Q: The target is a DUF309 domain-containing protein from the Cyanobacteriota/Melainabacteria group.

Target sequence: MTATLPSNLQDDFLKGIHEFNAREFFECHETLEHVWQEYRQDDRELIQGIIQISVGYYHLLRKNSVGALKLLKRGLWRVEKFAPIYFDLDLSPFIANVSEDVRTTELIEHPPASELRIPRIGFISPSPHC

Starting minibinder: SESPEERYRRIRRRAEELFYRALRILLEEGRELNLIEFAELFFKFIKEAGGEFLSSNDDEDEEEDLTDAFVNIYFERMREIRAALR

The predicted pose of the binder on its target:
Amino acid sequence: MTATLPSNLQDDFLKGIHEFNAREFFECHETLEHVWQEYRQDDRELIQGIIQISVGYYHLLRKNSVGALKLLKRGLWRVEKFAPIYFDLDLSPFIANVSEDVRTTELIEHPPASELRIPRIGFISPSPHC
Amino acid sequence: SESPEERYRRIRRRAEELFYRALRILLEEGRELNLIEFAELFFKFIKEAGGEFLSSNDDEDEEEDLTDAFVNIYFERMREIRAALR
Repeated sequence: MTATLPSNLQDDFLKGIHEFNAREFFECHETLEHVWQEYRQDDRELIQGIIQISVGYYHLLRKNSVGALKLLKRGLWRVEKFAPIYFDLDLSPFIANVSEDVRTTELIEHPPASELRIPRIGFISPSPHC
Repeated sequence: SESPEERYRRIRRRAEELFYRALRILLEEGRELNLIEFAELFFKFIKEAGGEFLSSNDDEDEEEDLTDAFVNIYFERMREIRAALR
């Protein structure tokens, strides 16, 4: 069973995930940081991981690769603790594709966007019948 | 030789120094106080310090630990810092 965010933060959380999926990484990190600040439970570590991945991609796409790889790797390390599903997110495909981008960036210091997956974060499917 | 705890404290101290150096620059230049801006300066500091600030030119592990410490300090301190600047 995955935890869910309090109702007063759900809209902001969803907004942040949609911003990530639109590759609006600057906006994503601002929105999710607000959620992280207001949500005081230990599992906000997942939110921090997503923020770090967002900032990592922001800088990687702007050719600021020194350290961007480290943000992606550490953000991925945080997200992996919550696999496969948490906060209604389907994390396994996201993790796999960010892992591929980490590998690509280790091989190509300044990979062009065409060489990167930059995956979306999916939501879980609707509950089974009952 | 250096114990794991001494290593942690040394890396954390360096991360703290870099964090407040970044904060000073961001304030002096009137830039936004967010992780994207802090990370941009951090990356610049790491590049400039490649042969000197991380003088051992150790390994990828020390840069990872330094980056992690820098980011953690950001998340630990920024709420108080923003409040103090209001």

A: All structures and outcomes here are computed, and none has been checked by experiment.

Q: The binder's R82, in helix 3, forms a salt bridge with the target's E33. Is R82→I predicted to hurt or help binding?

A: It is predicted to hurt. Isoleucine makes no lasting contact with the target, and the lost charge pair is the likely cost. The starting design remains the incumbent.

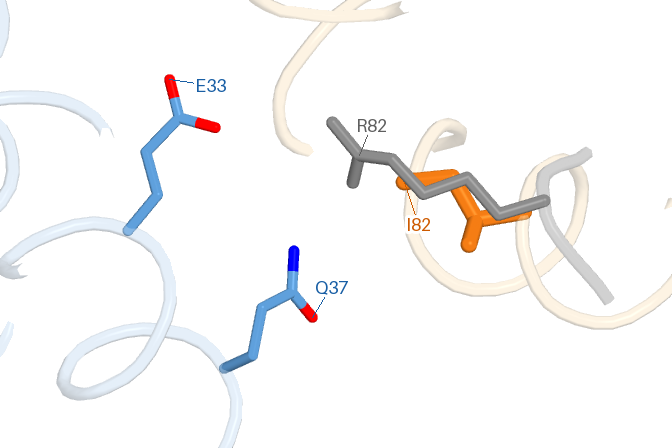
R82→I near the target's E33 and Q37, with the old side chain gray, the new one orange and target residues blue. Throughout, dashed lines are the polar contacts of just the one model drawn; the text counts only contacts that most of the models share.

Q: F75, also in helix 3, rests against the target's W36, Q48 and I51. Is F75→H expected to be beneficial, detrimental or neutral?

A: Strongly detrimental, in the prediction. Histidine still meets W36 and Q48 and hydrogen-bonds to Q48, but loses I51. A polar ring may suit this partly greasy patch poorly.

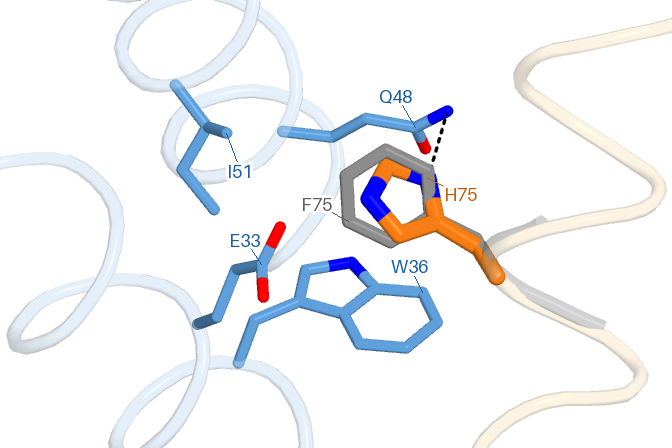
F75→H with the target's E33, W36, Q48 and I51.

Q: F43 in helix 2 lies against the target's H59, G67 and L71, while E60 in helix 3 grazes its K73. Where does F43→A + E60→Q stand relative to the incumbent?

A: Behind it in predicted binding. Alanine only brushes the target's N64 and G67, and glutamine has no steady partner. Losing the ring's packing is a plausible cause, though this variant cannot separate the mutations.

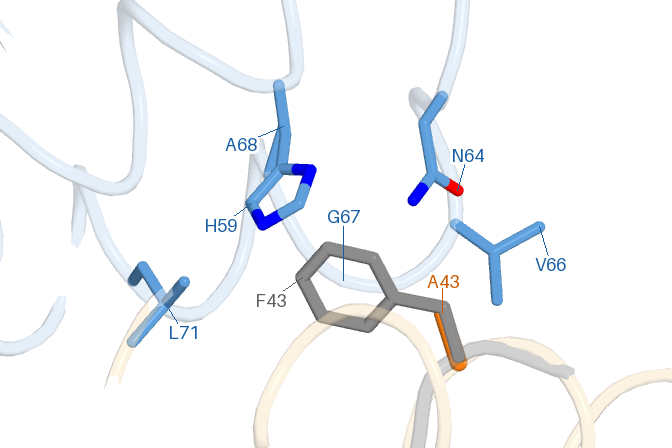
F43→A with the target's H59, N64, V66, G67, A68 and L71.

Q: R82→E reverses the charge that pairs with the target's E33. Should I expect better or worse binding?

A: Worse, as modelled. The salt bridge disappears, and glutamate just skims the target's Q37. Neither a greasy nor an acidic side chain replaces arginine, which suggests the positive charge matters.

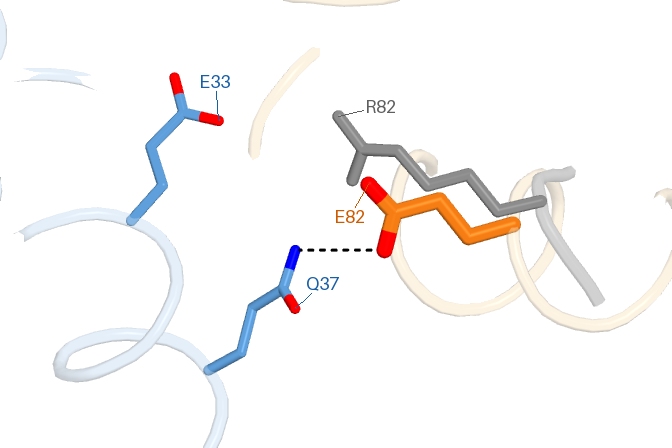
R82→E with the target's E33 and Q37.

Q: Does F75→M, replacing the ring against the target's W36, Q48 and I51, hurt or help?

A: It helps predicted binding, and this variant becomes the incumbent. Methionine keeps W36 and Q48 and adds a backbone hydrogen bond to the target's Q37. Elsewhere, the binder's N34, F43 and E64 gain packing on the target's F26, N64 and K73, respectively. A flexible nonpolar chain may let the binder settle more closely. Methionine also gives up I51, so that loss alone is unlikely to explain the histidine result.

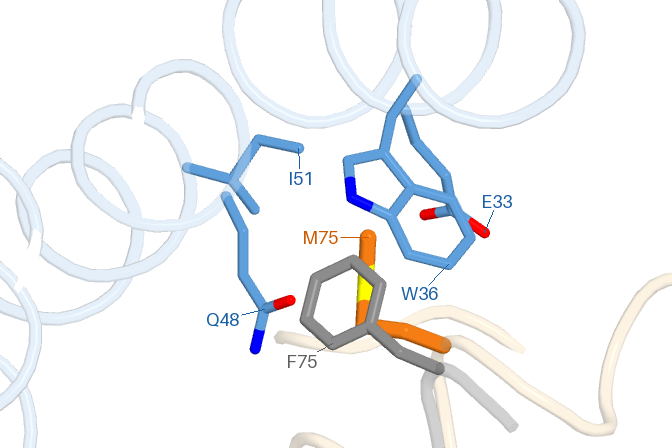
F75→M with the target's E33, W36, Q48 and I51.

Q: L35 in helix 2 touches the target's V55, and V71 in helix 3 its Q52. Which label fits L35→F + V71→A: beneficial, detrimental or neutral?

A: The prediction is detrimental. Phenylalanine reaches the target's I51 as well as V55, and alanine still meets Q52, so the contacts don't explain the drop. Either mutation could be responsible.

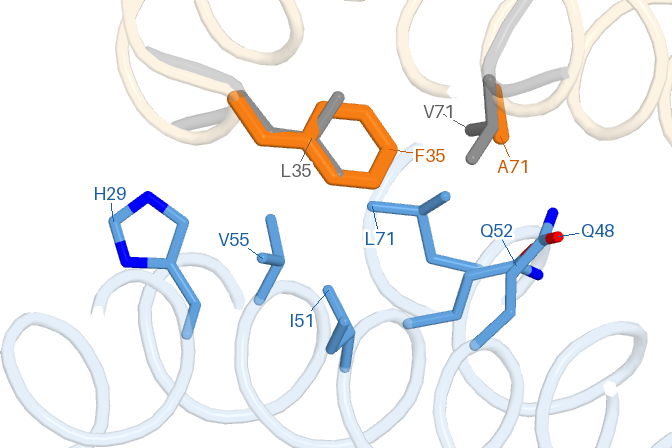
L35→F + V71→A with the target's H29, Q48, I51, Q52, V55 and L71.

Q: L54 sits in a binder loop without a steady target contact. Where does L54→N place against the incumbent?

A: About level in computed binding. Asparagine also stays clear of the target, and the incumbent keeps leucine.

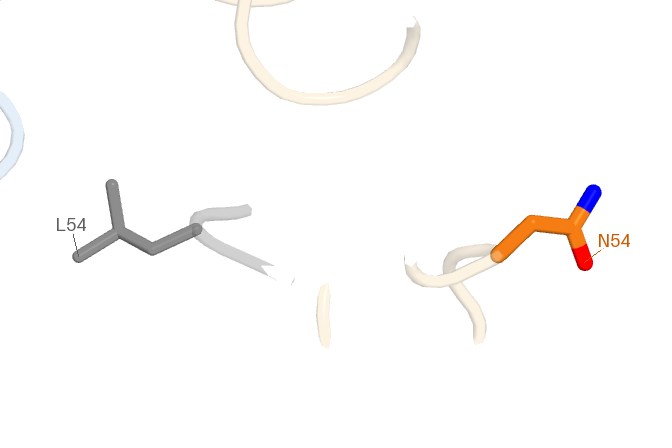
L54→N, with the old binder overlaid on the new pose and no target residue near enough to draw.

Q: R79 in helix 3 leans on the target's Q37 and pairs with E38, though it lies near the like-charged R40. R82 pairs with the target's E33. Would R79→G + R82→L bind better or worse?

A: It is predicted to bind worse. Both salt bridges vanish, glycine scarcely reaches Q37, and leucine finds no stable contact. Glycine can also loosen a helix, but losing R82 is costly by itself, so R79's share is unclear.

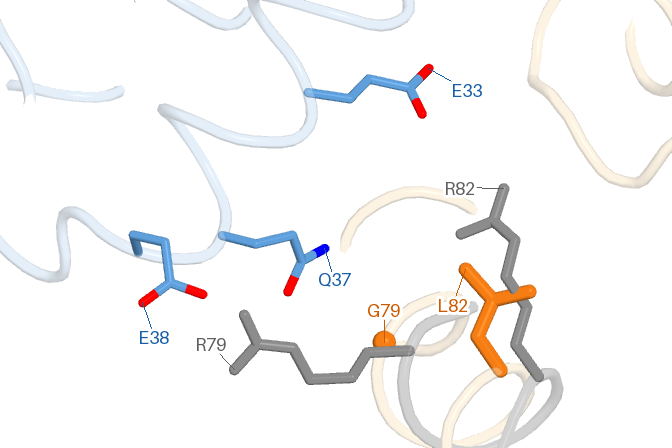
R79→G + R82→L with the target's E33, Q37 and E38.

Q: M75 packs against the target's W36 and Q48, with a backbone hydrogen bond to Q37. Does M75→I hurt or help?

A: It hurts predicted binding badly. Isoleucine keeps the same contacts, so they offer no explanation. Perhaps branching next to the backbone fits poorly here. Being nonpolar is apparently not enough.

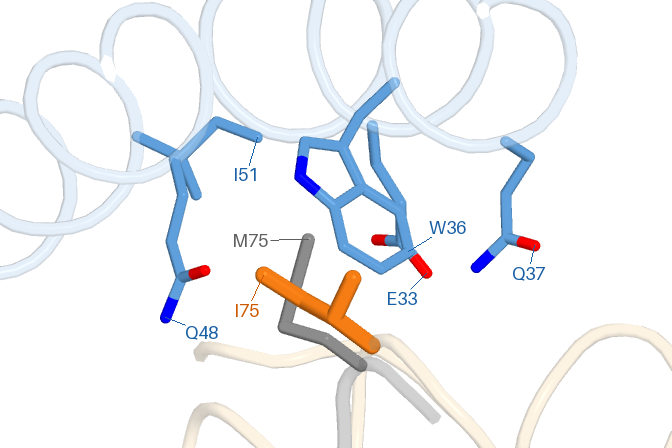
M75→I with the target's E33, W36, Q37, Q48 and I51.

Q: F43 now covers the target's H59, N64, G67 and L71. Is F43→N beneficial, detrimental or neutral?

A: Detrimental, by the prediction. Asparagine retains only G67, and new packing of the binder's E40 on the target's H59 does not compensate. As the alanine variant also suggests, this surface seems to need a large nonpolar group.

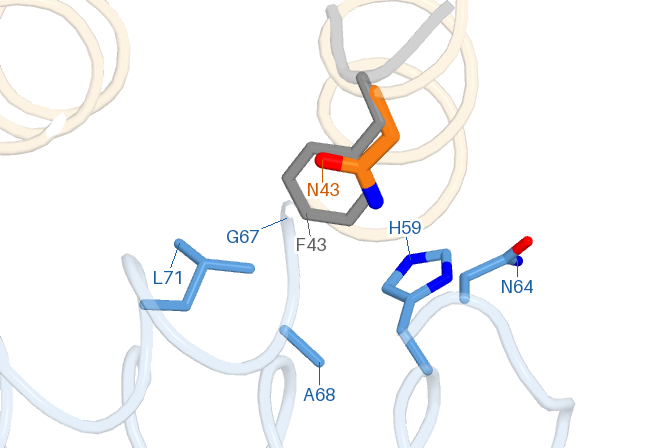
F43→N with the target's H59, N64, G67, A68 and L71.

Q: E64 in helix 3 lies along the target's K70 and K73, forming a salt bridge with K73, and V71 touches its Q52. Where does E64→P + V71→I stand?

A: Behind the incumbent, as modelled. Isoleucine adds the target's L71, but proline loses its hold on the target. The binder's F43, D65 and T67 also lose contacts with the target's N64, R74 and K70, respectively. Proline may distort the helix as well as remove a charge, though neither mutation is isolated.

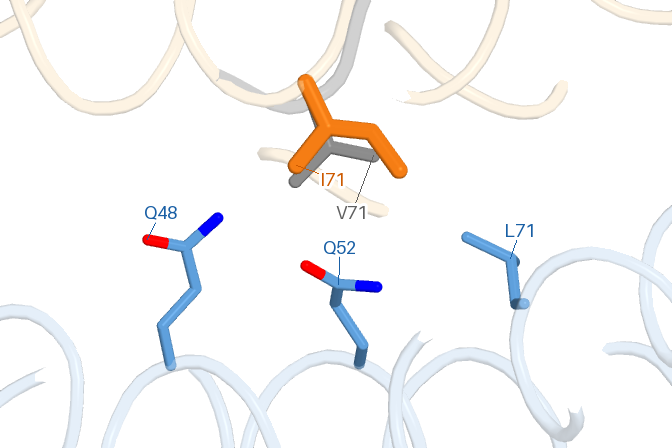
V71→I with the target's Q48, Q52 and L71.

Q: G50, in a loop, has no steady target contact, and N72 in helix 3 hydrogen-bonds to the target's Q48 and R78. Should G50→P + N72→S bind better or worse?

A: Better, in the prediction, so both mutations pass into the new incumbent. Serine keeps both hydrogen bonds and proline stays off the target. The binder's N34 loses packing on the target's H29, and E63 its salt bridge with the target's K70, so the contacts don't account for the gain. A stiffer loop or a smaller polar side chain could be responsible.

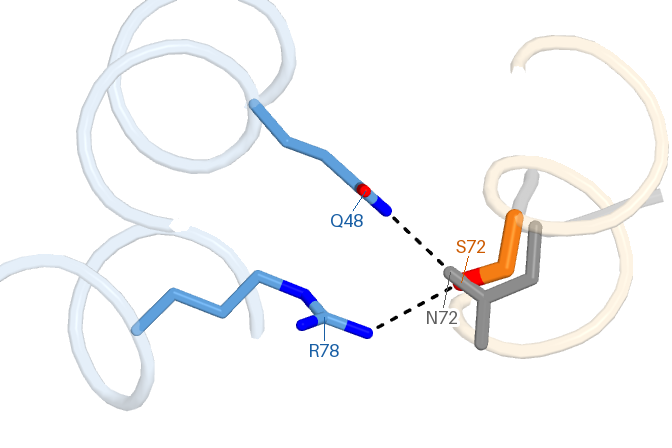
N72→S with the target's Q48 and R78.

Q: Y8 in helix 1 makes no lasting target contact. Does Y8→A hurt or help?

A: Neither; predicted binding is about the same. Alanine is likewise away from the interface, and tyrosine stays.

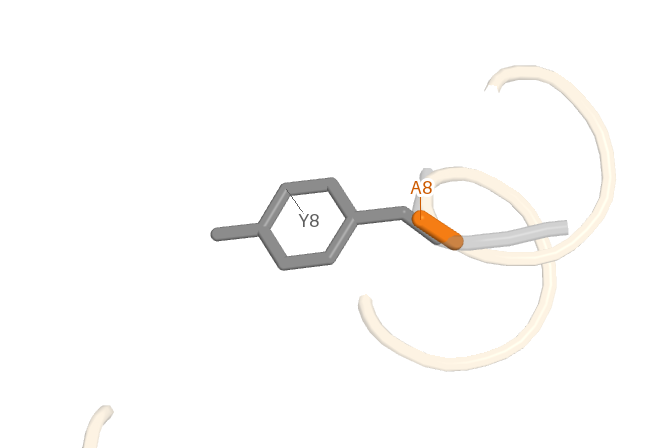
Y8→A, with no target residue near enough to draw.

Q: D61 in helix 3 only grazes the target's R74. Is D61→E beneficial, detrimental or neutral?

A: Neutral, as computed. Glutamate preserves the charge and the glancing contact. The binder's M75 picks up packing on the target's E33 without clear benefit, and the incumbent stands.

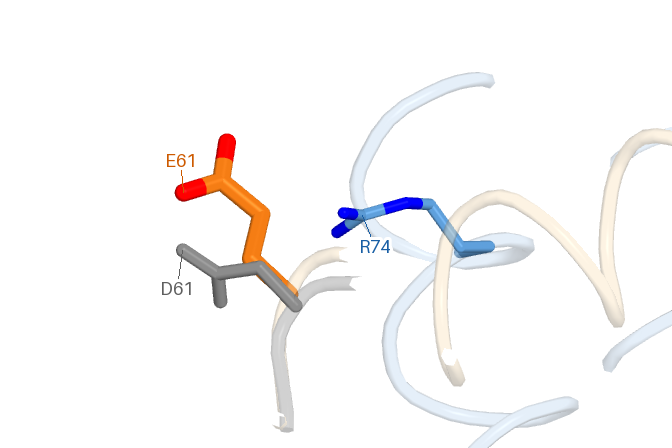
D61→E with the target's R74.

Q: N57 is a loop residue with no stable target partner. Where does N57→P stand against the incumbent?

A: Roughly level in predicted binding, and it is not kept. Proline has no stable partner either. The binder's E60 loses its salt bridge with the target's K70, suggesting that pair is dispensable.

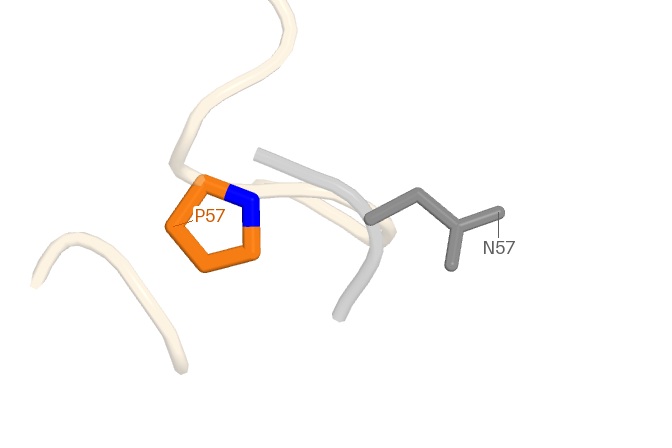
N57→P, with the old binder overlaid on the new pose and no target residue near enough to draw.

Q: E64 now packs along the target's K70, K73 and R74, with salt bridges to K73 and R74. Would E64→I bind better or worse?

A: Worse is the prediction. Isoleucine still touches K70 and R74 but cannot pair with their charges, and the binder's E60 loses its bridge to K70. Together with the proline variant, this suggests the basic patch prefers an acid here.

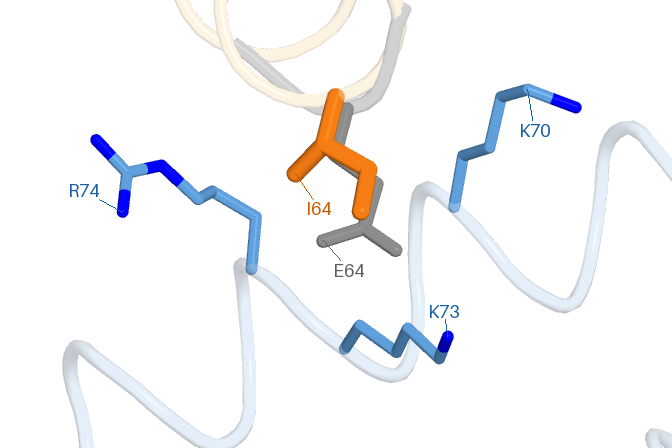
E64→I with the target's K70, K73 and R74.

Q: Which design comes out best overall?

A: The one carrying G50→P + N72→S + F75→M, with a confidently modelled interface and better predicted binding than the start.

Final sequence: SESPEERYRRIRRRAEELFYRALRILLEEGRELNLIEFAELFFKFIKEAPGEFLSSNDDEDEEEDLTDAFVSIYMERMREIRAALR

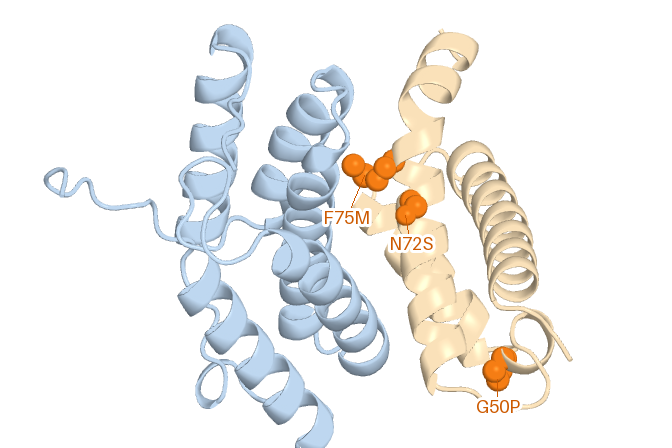
The final complex, with the target pale blue, the binder pale orange and side chains that differ from the start as orange spheres.

Q: What does this target want from a binder?

A: The predictions favor a large nonpolar side chain at binder position 43, over the target's H59, N64, G67 and L71, and flexible methionine at 75, against its W36 and Q48. The binder's L35 and I36 add nonpolar packing around the target's V55, though neither is varied alone.

They also favor complementary charges: an acid at 64 facing the target's K73 and R74, and arginine at 82 facing its E33. The binder's D65, D68 and R79 extend that pattern to the target's R74, R78 and E38. At 72, serine maintains hydrogen bonds to the target's Q48 and R78, but its advantage is seen only alongside P50.

The predictions argue against histidine or isoleucine at 75, small side chains at 43, and removing the charge at 64 or 82. The substitutions tried at 8, 54, 57 and 61 make little predicted difference.